Redesigning an antibody Fv against a bacterial BrnT family toxin

The surface this antibody covers joins three parts of the target. In the middle are strands with a greasy face, flanked by acidic side chains. On one side is a loop crowded with aspartates and glutamates, and on the other a helix near the end of the chain. The target is a bacterial BrnT family toxin, and the binder is an Fv, one heavy and one light variable domain. Everything here, structures and outcomes alike, is a model's prediction and not a laboratory result.

Target sequence: MELIEFEWDDHKASMNRQKHGISFAEAVTIWKDDSALEIADPDHSDDEDRWIRLGMTDQFKTLVVVFVEKSPGIRVRVISARKATSKENEQYFARRL

Starting binder, heavy then light: VH: EVKLVESGGDLVKPGGSLKLSCAASGFTFSFYAMSWVRQTPDKRLEWVATIRKSGNRKYYPDSVKGRFTISRDNAKNTLYLQMSSLKSEDTAMYYCARLFVNEENDKAYWGQGTTVTVSS VL: DIELTQSPSSLTVTAGEKVTMSCKSSQSLYLSSSNKNYLTWYQQKPGQPPKLLIYWGSNRASGVPDRFTGSGSGRDFTLTISSVQAEDLAVYYCQNLFDTLITFGAGTKLELK

Structure prediction before any mutation:
Amino acid sequence: MELIEFEWDDHKASMNRQKHGISFAEAVTIWKDDSALEIADPDHSDDEDRWIRLGMTDQFKTLVVVFVEKSPGIRVRVISARKATSKENEQYFARRL
Amino acid sequence: EVKLVESGGDLVKPGGSLKLSCAASGFTFSFYAMSWVRQTPDKRLEWVATIRKSGNRKYYPDSVKGRFTISRDNAKNTLYLQMSSLKSEDTAMYYCARLFVNEENDKAYWGQGTTVTVSS
Amino acid sequence: DIELTQSPSSLTVTAGEKVTMSCKSSQSLYLSSSNKNYLTWYQQKPGQPPKLLIYWGSNRASGVPDRFTGSGSGRDFTLTISSVQAEDLAVYYCQNLFDTLITFGAGTKLELK
Repeated sequence: MELIEFEWDDHKASMNRQKHGISFAEAVTIWKDDSALEIADPDHSDDEDRWIRLGMTDQFKTLVVVFVEKSPGIRVRVISARKATSKENEQYFARRL
Repeated sequence: EVKLVESGGDLVKPGGSLKLSCAASGFTFSFYAMSWVRQTPDKRLEWVATIRKSGNRKYYPDSVKGRFTISRDNAKNTLYLQMSSLKSEDTAMYYCARLFVNEENDKAYWGQGTTVTVSS
Repeated sequence: DIELTQSPSSLTVTAGEKVTMSCKSSQSLYLSSSNKNYLTWYQQKPGQPPKLLIYWGSNRASGVPDRFTGSGSGRDFTLTISSVQAEDLAVYYCQNLFDTLITFGAGTKLELK
């Protein structure tokens, strides 16, 4: 299994924690969730591999994490993270059925 | 102009193997997730595989998981589908596709397809 | 897996008529974080690959005539052709992009009388 390297801007991580109460360190634990949903959400950037991951942390929170895959290798740059809404949480659990 | 050209489709016996290729041009191939989609003789469309731009994240439906492997060579602008343990229900036209769009890239691209027939 | 049910399976119409076809999803395709419905409509003419018409439920792709309209949200989606032309004879498919497990509807075949 290839190791995923996570990265982020520390200032943006601090702002995300202030706004949403979620650290990026906790957010990346959703990559351990084999049941996570991933939705392609390409944007206008040079690197059009932007995705949304809806997954559960090791503390049993369901999060919505916006991220970009970067080259080379397997690098994930976290853009934002927040708790799933109740409807998003229903979508997460509906896939498991 | 974007072009996707599939090749490698053939007649094979059940249990056989086949490798499909897709040559991509007209866009920066290494920036995009790519997919294989097949169309069965009854005209149903069935997704077969998706690979992220890095080549390290791959997704399959249960119907082909463990039998098919998607891969890519970004230096050669080429997408691959290695098929093994082929069954008659794998008979289809196989399309190479770039499916994920947004407002600035609002075209999905499909090749012309390559035909795989699994028959004894 | 998300199942998409298209209806009707076929339509026979006169040129110039308005047509409406349905795609119903077993689960909502709307994600509030992006404010998007991950539902795509394709047109496939005989002997050709599918061509994108509508993305995110209602966004018309570039070069698609104004007579094609996608509408709906969540689980219920509609493709409308306001005045059918001969070149619109095709099979129309909806596609789910809400998850990496992509699924398609069975298609609606449009024929002229």

Residues are numbered sequentially along each chain as shown, not by an antibody scheme. On the target, the strands supply L37, E38, I39, A40, W51, I52, F67 and E69, the acidic loop runs from P42 to D49, and the helix offers E88, Q91 and R95. In the starting model, heavy R52 forms salt bridges with target E38 and E69, and heavy K53 pairs with D47. Heavy F100 rests on A40. The light chain lays L31 and F98 on I39, while its D99 pairs with R95. Each round below edits the parent sequence, meaning the best design so far.

1. The first round is heavy K53→Y + light S32→T + light S33→G. Heavy K53, in CDR-H2, forms a salt bridge with target D47, packs against D49 and hydrogen-bonds to the backbone of E69. In CDR-L1, the S32 side chain hydrogen-bonds to E88, and S33 does so through its own backbone. Predicted affinity falls steeply, and the parent sequence stands. The model finds no dependable placement for the variant, so there are no new contacts to read. Losing the lysine's positive charge beside an acidic loop is a plausible cause, but the three edits cannot be separated.

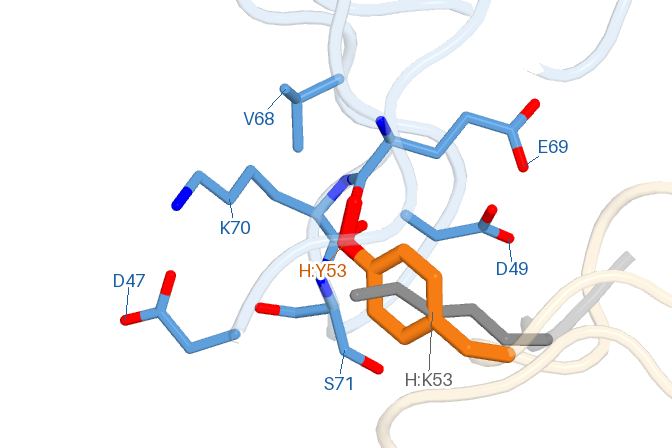
Heavy K53→Y near target D47, D49 and E69, with the old side chain in gray, the new one in orange and the target in blue. Throughout, dashed lines are the polar contacts of just the one model drawn; the text counts only contacts that most of the models share.

2. Next comes heavy F31→K + light Y30→F + light Y38→L. Heavy F31, in CDR-H1, only grazes target D46, E48 and D49. In CDR-L1, Y30 hydrogen-bonds to Q91 through its backbone, and Y38 packs on I39. Predicted affinity rises sharply, and all three edits join the parent sequence. Heavy K31 now forms a salt bridge with D47, light F30 keeps its backbone bond, and light L38 has only slight contact with I39 and P42. Nearby, heavy Y32 and K53 both gain hydrogen bonds to D46, while heavy N102 and E104 lose some of theirs. A positive charge facing the acidic loop probably helps, though the round does not isolate it.

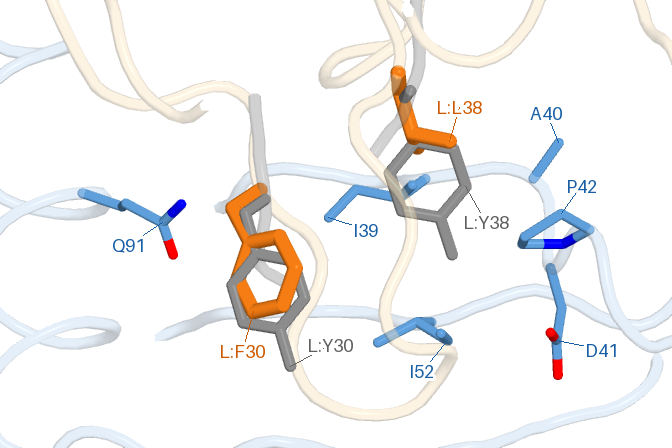
Light Y38→L and Y30→F, with target I39, P42 and Q91 among the residues drawn.

3. This round is a single edit, light L31→V. The leucine, in CDR-L1, packs on target I39, P42 and I52. Predicted affinity falls, and the leucine stays. The valine still packs on I39 but no longer on P42 or I52, and heavy N102 and E103 also lose contacts around P42 and D43. The likely reason is size: the shorter side chain fills less of this greasy patch.

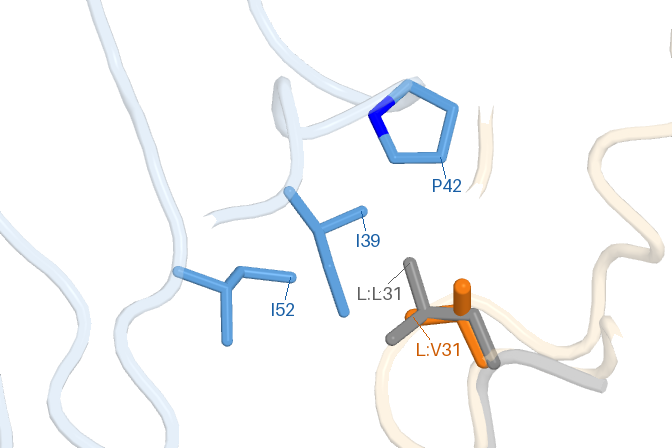
Light L31→V beside target I39, P42 and I52.

4. Heavy R52→E + heavy F100→I follows. R52, in CDR-H2, forms salt bridges with target E38 and E69 and packs on W51, F67 and E69. F100, in CDR-H3, packs on A40 and W51. Predicted affinity drops a long way, and neither edit is kept. The whole binder shifts on the target. E52 now sits near E38, negative beside negative, and I100 has moved to I74. Charge repulsion at position 52 may well drive the loss, though the F100 edit could contribute.

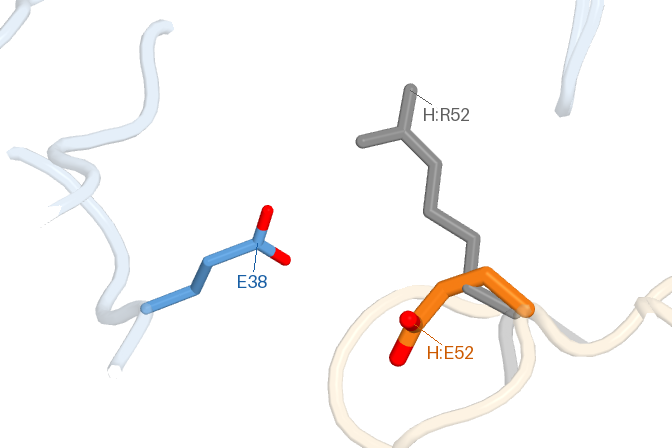
Heavy R52→E near target E38, with the old binder laid onto the new pose.

5. Light T100→V is tried alone. This CDR-L3 residue pairs backbone to backbone with target E38 and packs on E38 and W51. Predicted affinity rises, and V100 enters the parent sequence. It keeps all of those contacts, while heavy R52 gains a salt bridge with D49 and gives up its packing on F67. Valine's fully nonpolar side chain may simply be the better neighbor for W51.

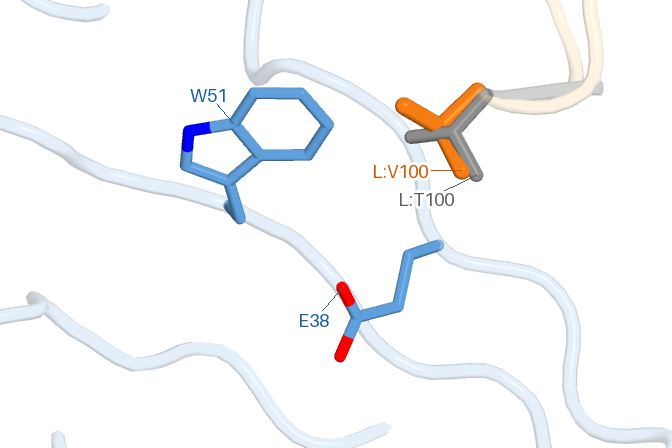
Light T100→V against target E38 and W51.

6. Now heavy K53→R + light D99→Y. In the current parent, K53 hydrogen-bonds to the backbone of target D46 and packs on D49. Light D99, in CDR-L3, packs on L37 and forms a salt bridge with R95. Predicted affinity falls, so both original residues remain. Yet the new side chains are busy: R53 adds a salt bridge with D49, and Y99 packs on L37, I39 and R95 and hydrogen-bonds to Q91. What disappears is the D99 salt bridge, along with some heavy-chain contacts, including R52 with D49. Swapping the acid beside R95 for a neutral ring may be the cost, but the pairing of edits leaves that open.

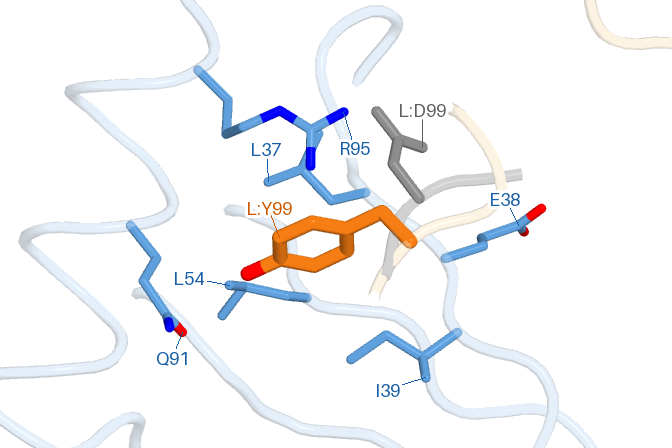
Light D99→Y, with target L37, I39, Q91 and R95 among the residues drawn.

7. Heavy N102→E + light D99→K puts a new charge on each chain. N102, in CDR-H3, packs on target P42 and H44 and hydrogen-bonds to D46, while D99 still packs on L37 and pairs with R95. Predicted affinity falls steeply, the parent sequence is unchanged, and the model cannot settle on a pose. Each edit would set like charges near each other, glutamate by D46 and lysine by R95, which is a reasonable explanation for the joint failure.

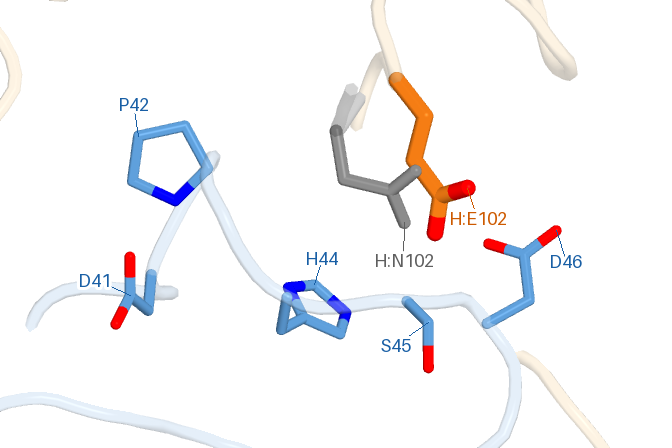
Heavy N102→E near target P42, H44 and D46, with the variant laid onto the earlier design's pose.

8. Heavy R52→Y is a lone edit. The arginine now bridges three target acids, E38, D49 and E69, and packs on W51 and E69. Predicted affinity plunges, and R52 is retained. No reliable pose emerges. Tyrosine can stack and hydrogen-bond but carries no positive charge to answer those acids, which probably accounts for much of the loss.

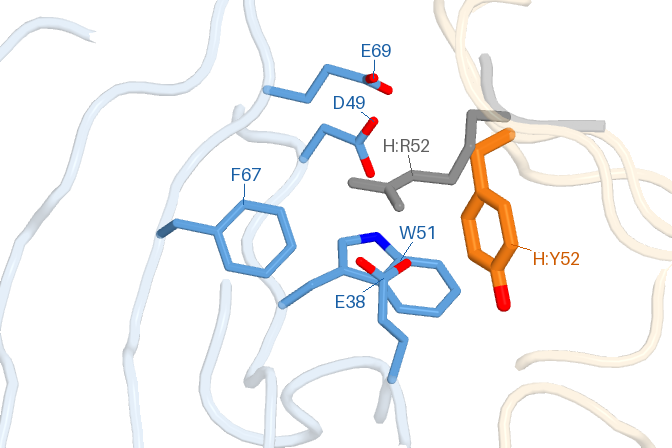
Heavy R52→Y near target E38, D49, W51 and E69, with the variant laid onto the earlier design's pose.

9. The next pair is heavy R57→Y + light S33→N. R57, in CDR-H2, forms salt bridges with target E38 and E69, packs on E69 and I74, and lies uncomfortably close to R53, another positive charge. Light S33 makes only slight contact with D43 and I52. Predicted affinity stays about level, so neither edit is adopted. Y57 keeps the packing and hydrogen-bonds to the backbone of R75, while N33 packs on I52 and hydrogen-bonds to R82. These new contacts may offset the lost salt bridges.

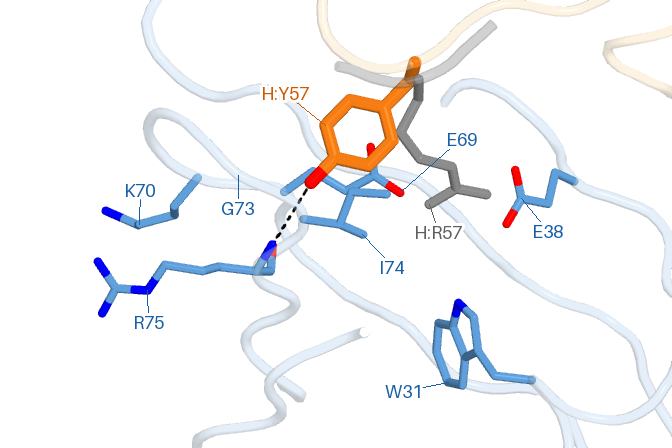
Heavy R57→Y near target E38, E69, I74 and R75.

10. Heavy N102→T + light F30→L is a milder pair. N102 packs on target P42 and H44 and hydrogen-bonds to D46, and F30 contributes its backbone bond to Q91. Predicted affinity barely moves, and the parent sequence carries on unaltered. T102 still packs on P42 and bonds to D46, and L30 keeps the backbone bond. Threonine is a small, uncharged, polar residue like asparagine, which may be why the swap is tolerated.

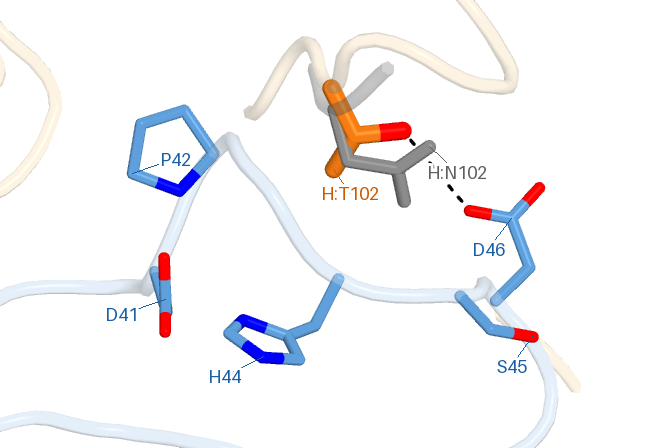
Heavy N102→T near target P42, H44 and D46.

11. Heavy N56→S + heavy Y59→T trims two CDR-H2 side chains. N56 hydrogen-bonds to the backbone of target G73 and packs on G73 and I74, and Y59 hydrogen-bonds to E38. Predicted affinity rises, and both edits are carried forward. The contacts do not explain it: S56 just brushes G73 and I74, T59 has no lasting contact with the target, and heavy R52 loses its bond with D49. One gain is a hydrogen bond from light D99 to the backbone of E38.

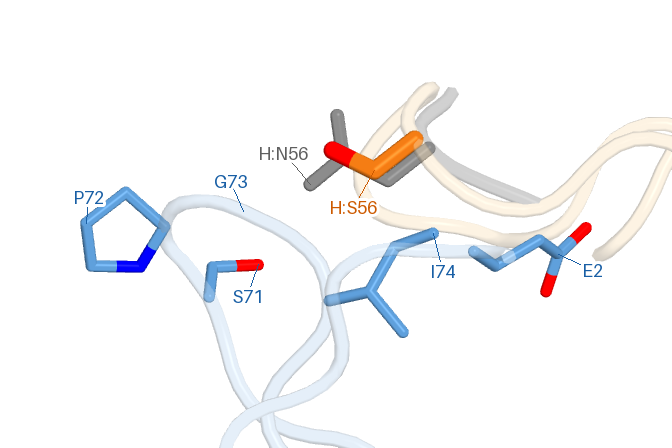
Heavy N56→S, with target G73 and I74 among the residues drawn.

12. Light S34→V is tested by itself. S34, in CDR-L1, packs on target P42. Predicted affinity falls, and the serine stays. V34 actually touches more, reaching D43 as well as P42, while light D99 loses its hydrogen bond to the backbone of E38 and packs on R95 instead. A nonpolar side chain next to an aspartate is a poor match, which may be part of the answer.

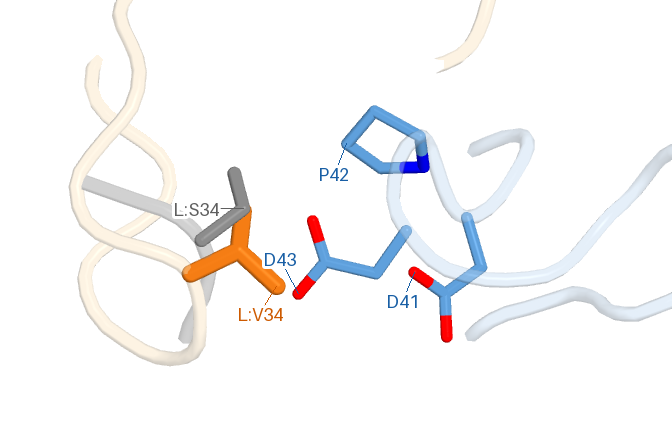
Light S34→V beside target P42 and D43.

13. Three edits arrive together: heavy R52→A + heavy E104→S + light F30→Y, the last restoring the starting residue. R52 forms salt bridges with target E38 and E69 and packs on W51 and E69. Heavy E104, in CDR-H3, packs on S45 but sits near the like-charged D46, and F30 bonds to Q91 through its backbone. Predicted affinity falls steeply, and nothing is kept. The model gives no trustworthy pose. Alanine has neither the charge nor the length of arginine, so position 52 is the natural suspect, though not a proven one.

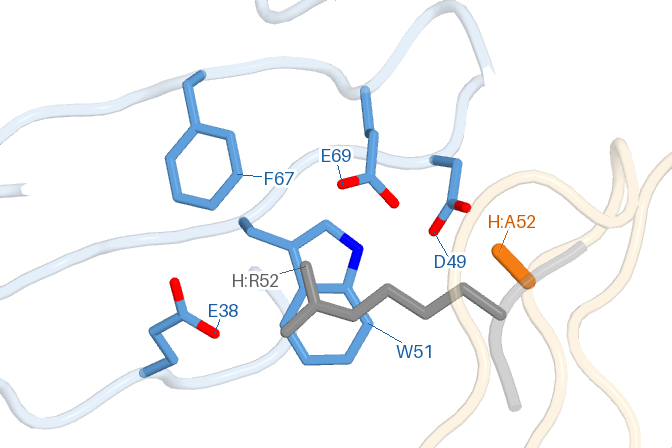
Heavy R52→A near target E38, W51 and E69.

14. Heavy E104→Q + light L38→A + light L97→I comes next. E104 has the same contacts as before, packing on target S45 near D46. Light L38 lightly touches I39 and P42, and L97, in CDR-L3, lightly touches I39. Predicted affinity falls far, and the parent sequence holds. Q104 still packs on S45, A38 loses its target contact, and I97 looks much like the leucine. Elsewhere, heavy K53 loses its hydrogen bonds to the backbones of D46 and E48. Relieving the like charge at 104 does not rescue the set, and the contacts do not show which edit does the harm.

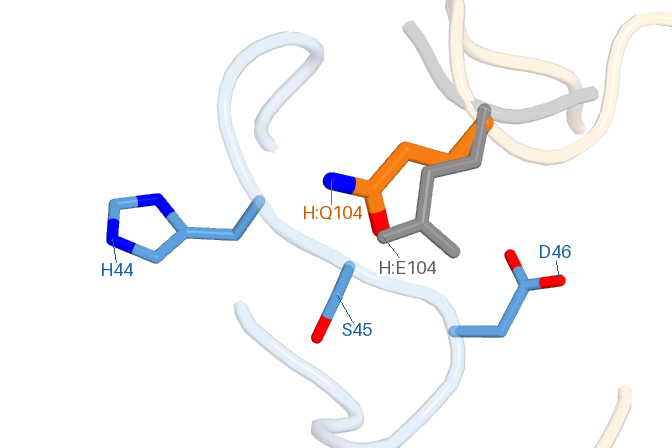
Heavy E104→Q near target H44, S45 and D46.

15. Heavy F100→N + heavy E103→D + light D99→E changes both CDR3 loops. F100 packs on target A40 and W51. Heavy E103 pairs backbone to backbone with P42 and packs on D43 despite the like charge. Light D99 packs on L37, bonds to the backbone of E38 and forms a salt bridge with R95. Predicted affinity collapses, no edit is retained, and the pose is unresolved. Replacing an aromatic ring with a polar side chain on a greasy patch is a likely contributor, but the other two edits cannot be cleared.

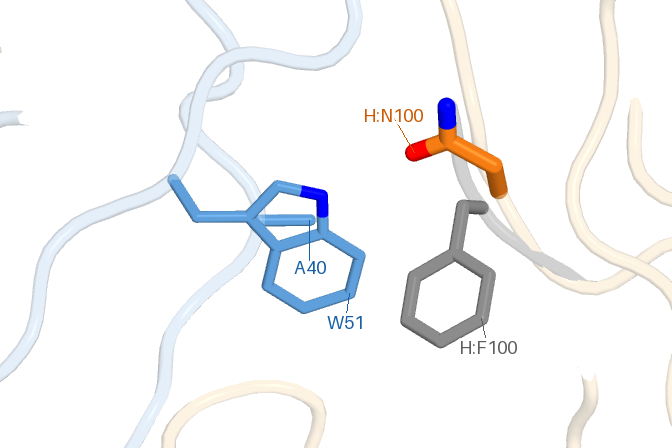
Heavy F100→N near target A40 and W51, with the variant laid onto the earlier design's pose.

16. Light L29→W + light F30→R + light S33→G reworks CDR-L1. L29 makes slight contact with target Q91, F30 bonds to Q91 through its backbone, and S33 lightly touches D43 and I52. Predicted affinity falls steeply, and the loop stays as it was. With no dependable pose, the cause is uncertain. A much bulkier tryptophan and a new charge in one short stretch could disturb the loop.

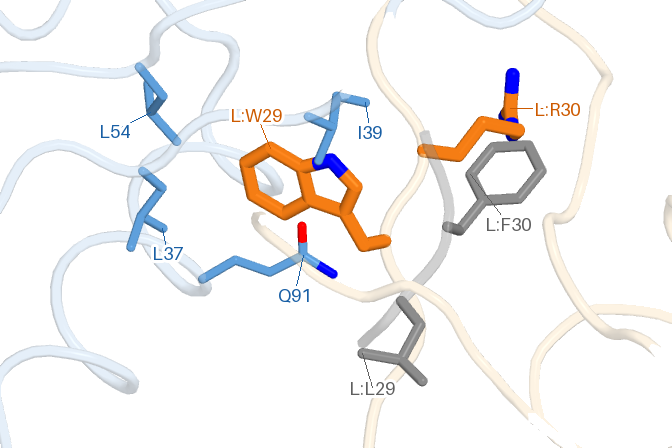
Light L29→W and F30→R, with target L37, I39 and Q91 among the residues drawn.

17. Light L31→I returns to a familiar position with a single edit. The leucine packs on target I39, P42 and I52. Predicted affinity falls, and L31 survives again. Isoleucine keeps I39 and I52 but loses P42, although light L38 now packs there. Since isoleucine is as large and greasy as leucine, the branched shape seems the likelier problem here.

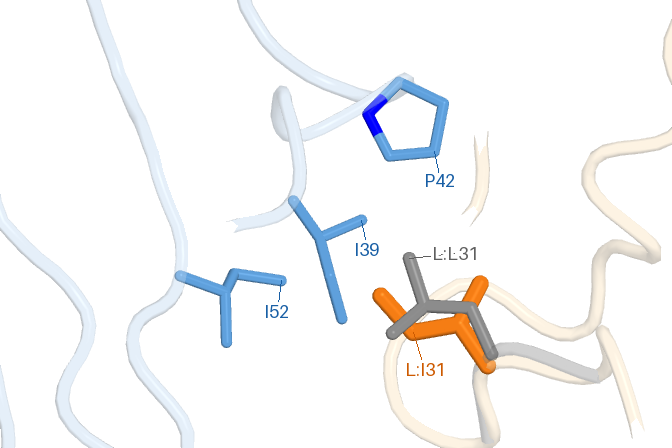
Light L31→I beside target I39, P42 and I52.

18. The last round is heavy R52→S + heavy E103→Q. R52 holds its salt bridges with target E38 and E69 and packs on W51 and E69. E103 pairs with the backbone of P42 and packs on D43. Predicted affinity falls steeply, and the parent sequence is final. S52 only grazes D49, Q103 has slight contact with P42, D43 and H44, and heavy K53 loses its hydrogen bond to the backbone of D46. The missing positive charge at 52 is again the most likely reason, with a possible share from 103.

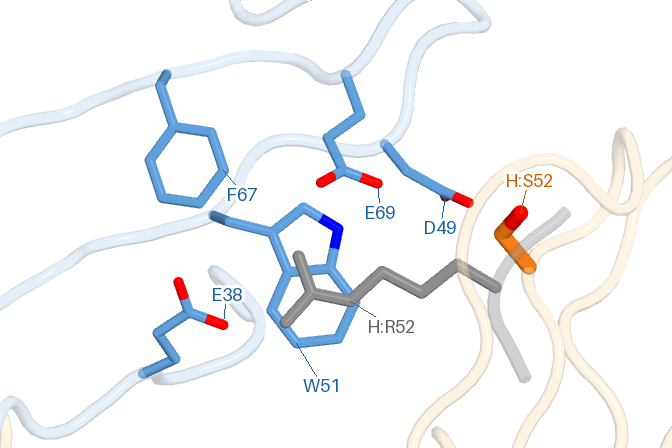
Heavy R52→S near target E38, D49, W51 and E69.

The best design is therefore the parent sequence after round 11. It carries heavy F31→K, N56→S and Y59→T, and light Y30→F, Y38→L and T100→V. Its predicted affinity is far above that of the starting binder.

Final binder, heavy then light: VH: EVKLVESGGDLVKPGGSLKLSCAASGFTFSKYAMSWVRQTPDKRLEWVATIRKSGSRKTYPDSVKGRFTISRDNAKNTLYLQMSSLKSEDTAMYYCARLFVNEENDKAYWGQGTTVTVSS VL: DIELTQSPSSLTVTAGEKVTMSCKSSQSLFLSSSNKNLLTWYQQKPGQPPKLLIYWGSNRASGVPDRFTGSGSGRDFTLTISSVQAEDLAVYYCQNLFDVLITFGAGTKLELK

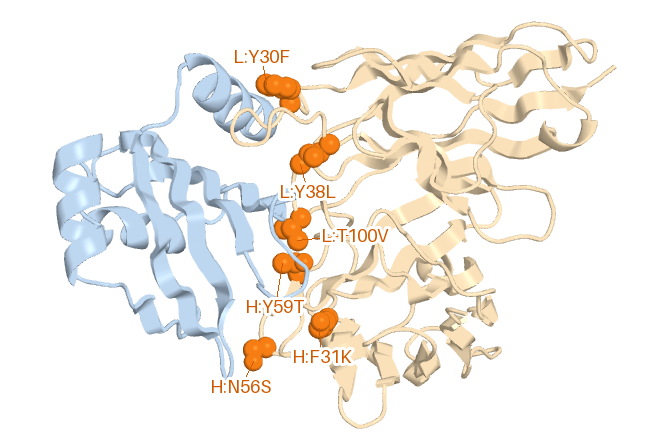
The whole final complex, with the target in pale blue, the binder in pale orange and the side chains that differ from the start shown as orange spheres.

What does this target want from a binder? Above all, the predictions favor a positive charge in the middle of CDR-H2. Heavy R52 sits between target E38 and E69, and glutamate, tyrosine, alanine and serine all fail badly there. Only tyrosine was tested alone, but the pattern is consistent. Lysine was never tried at 52. The acidic loop seems to call for positive charge too: K31 arrives with the largest gain, in company, and K53 is best left alone, since both rounds that change it lose ground. Heavy R57 looks more flexible, as tyrosine is tolerated there alongside a second edit.

The greasy strands want nonpolar side chains of the right shape. At light 31, leucine beats both valine and isoleucine in single-edit tests. At light 100, valine beats threonine, also tested alone. Heavy F100 on A40 and W51 appears worth keeping, though its replacements were never tried in isolation.

Near target R95, the predictions favor keeping light D99. Lysine, tyrosine and glutamate all accompany losses, but always with other edits. At heavy 102, a small polar residue suits the spot by P42 and D46: threonine is tolerated, while glutamate appears in a failed pair. Light S34 should stay a serine rather than become valine.

The things to avoid are negative charge facing the target's acids, positive charge facing R95, and the assumption that more contacts mean a better binder. Valine at light 34 gains a contact and loses predicted affinity, while the trimmed heavy 56 and 59 lose contacts in a round that gains it.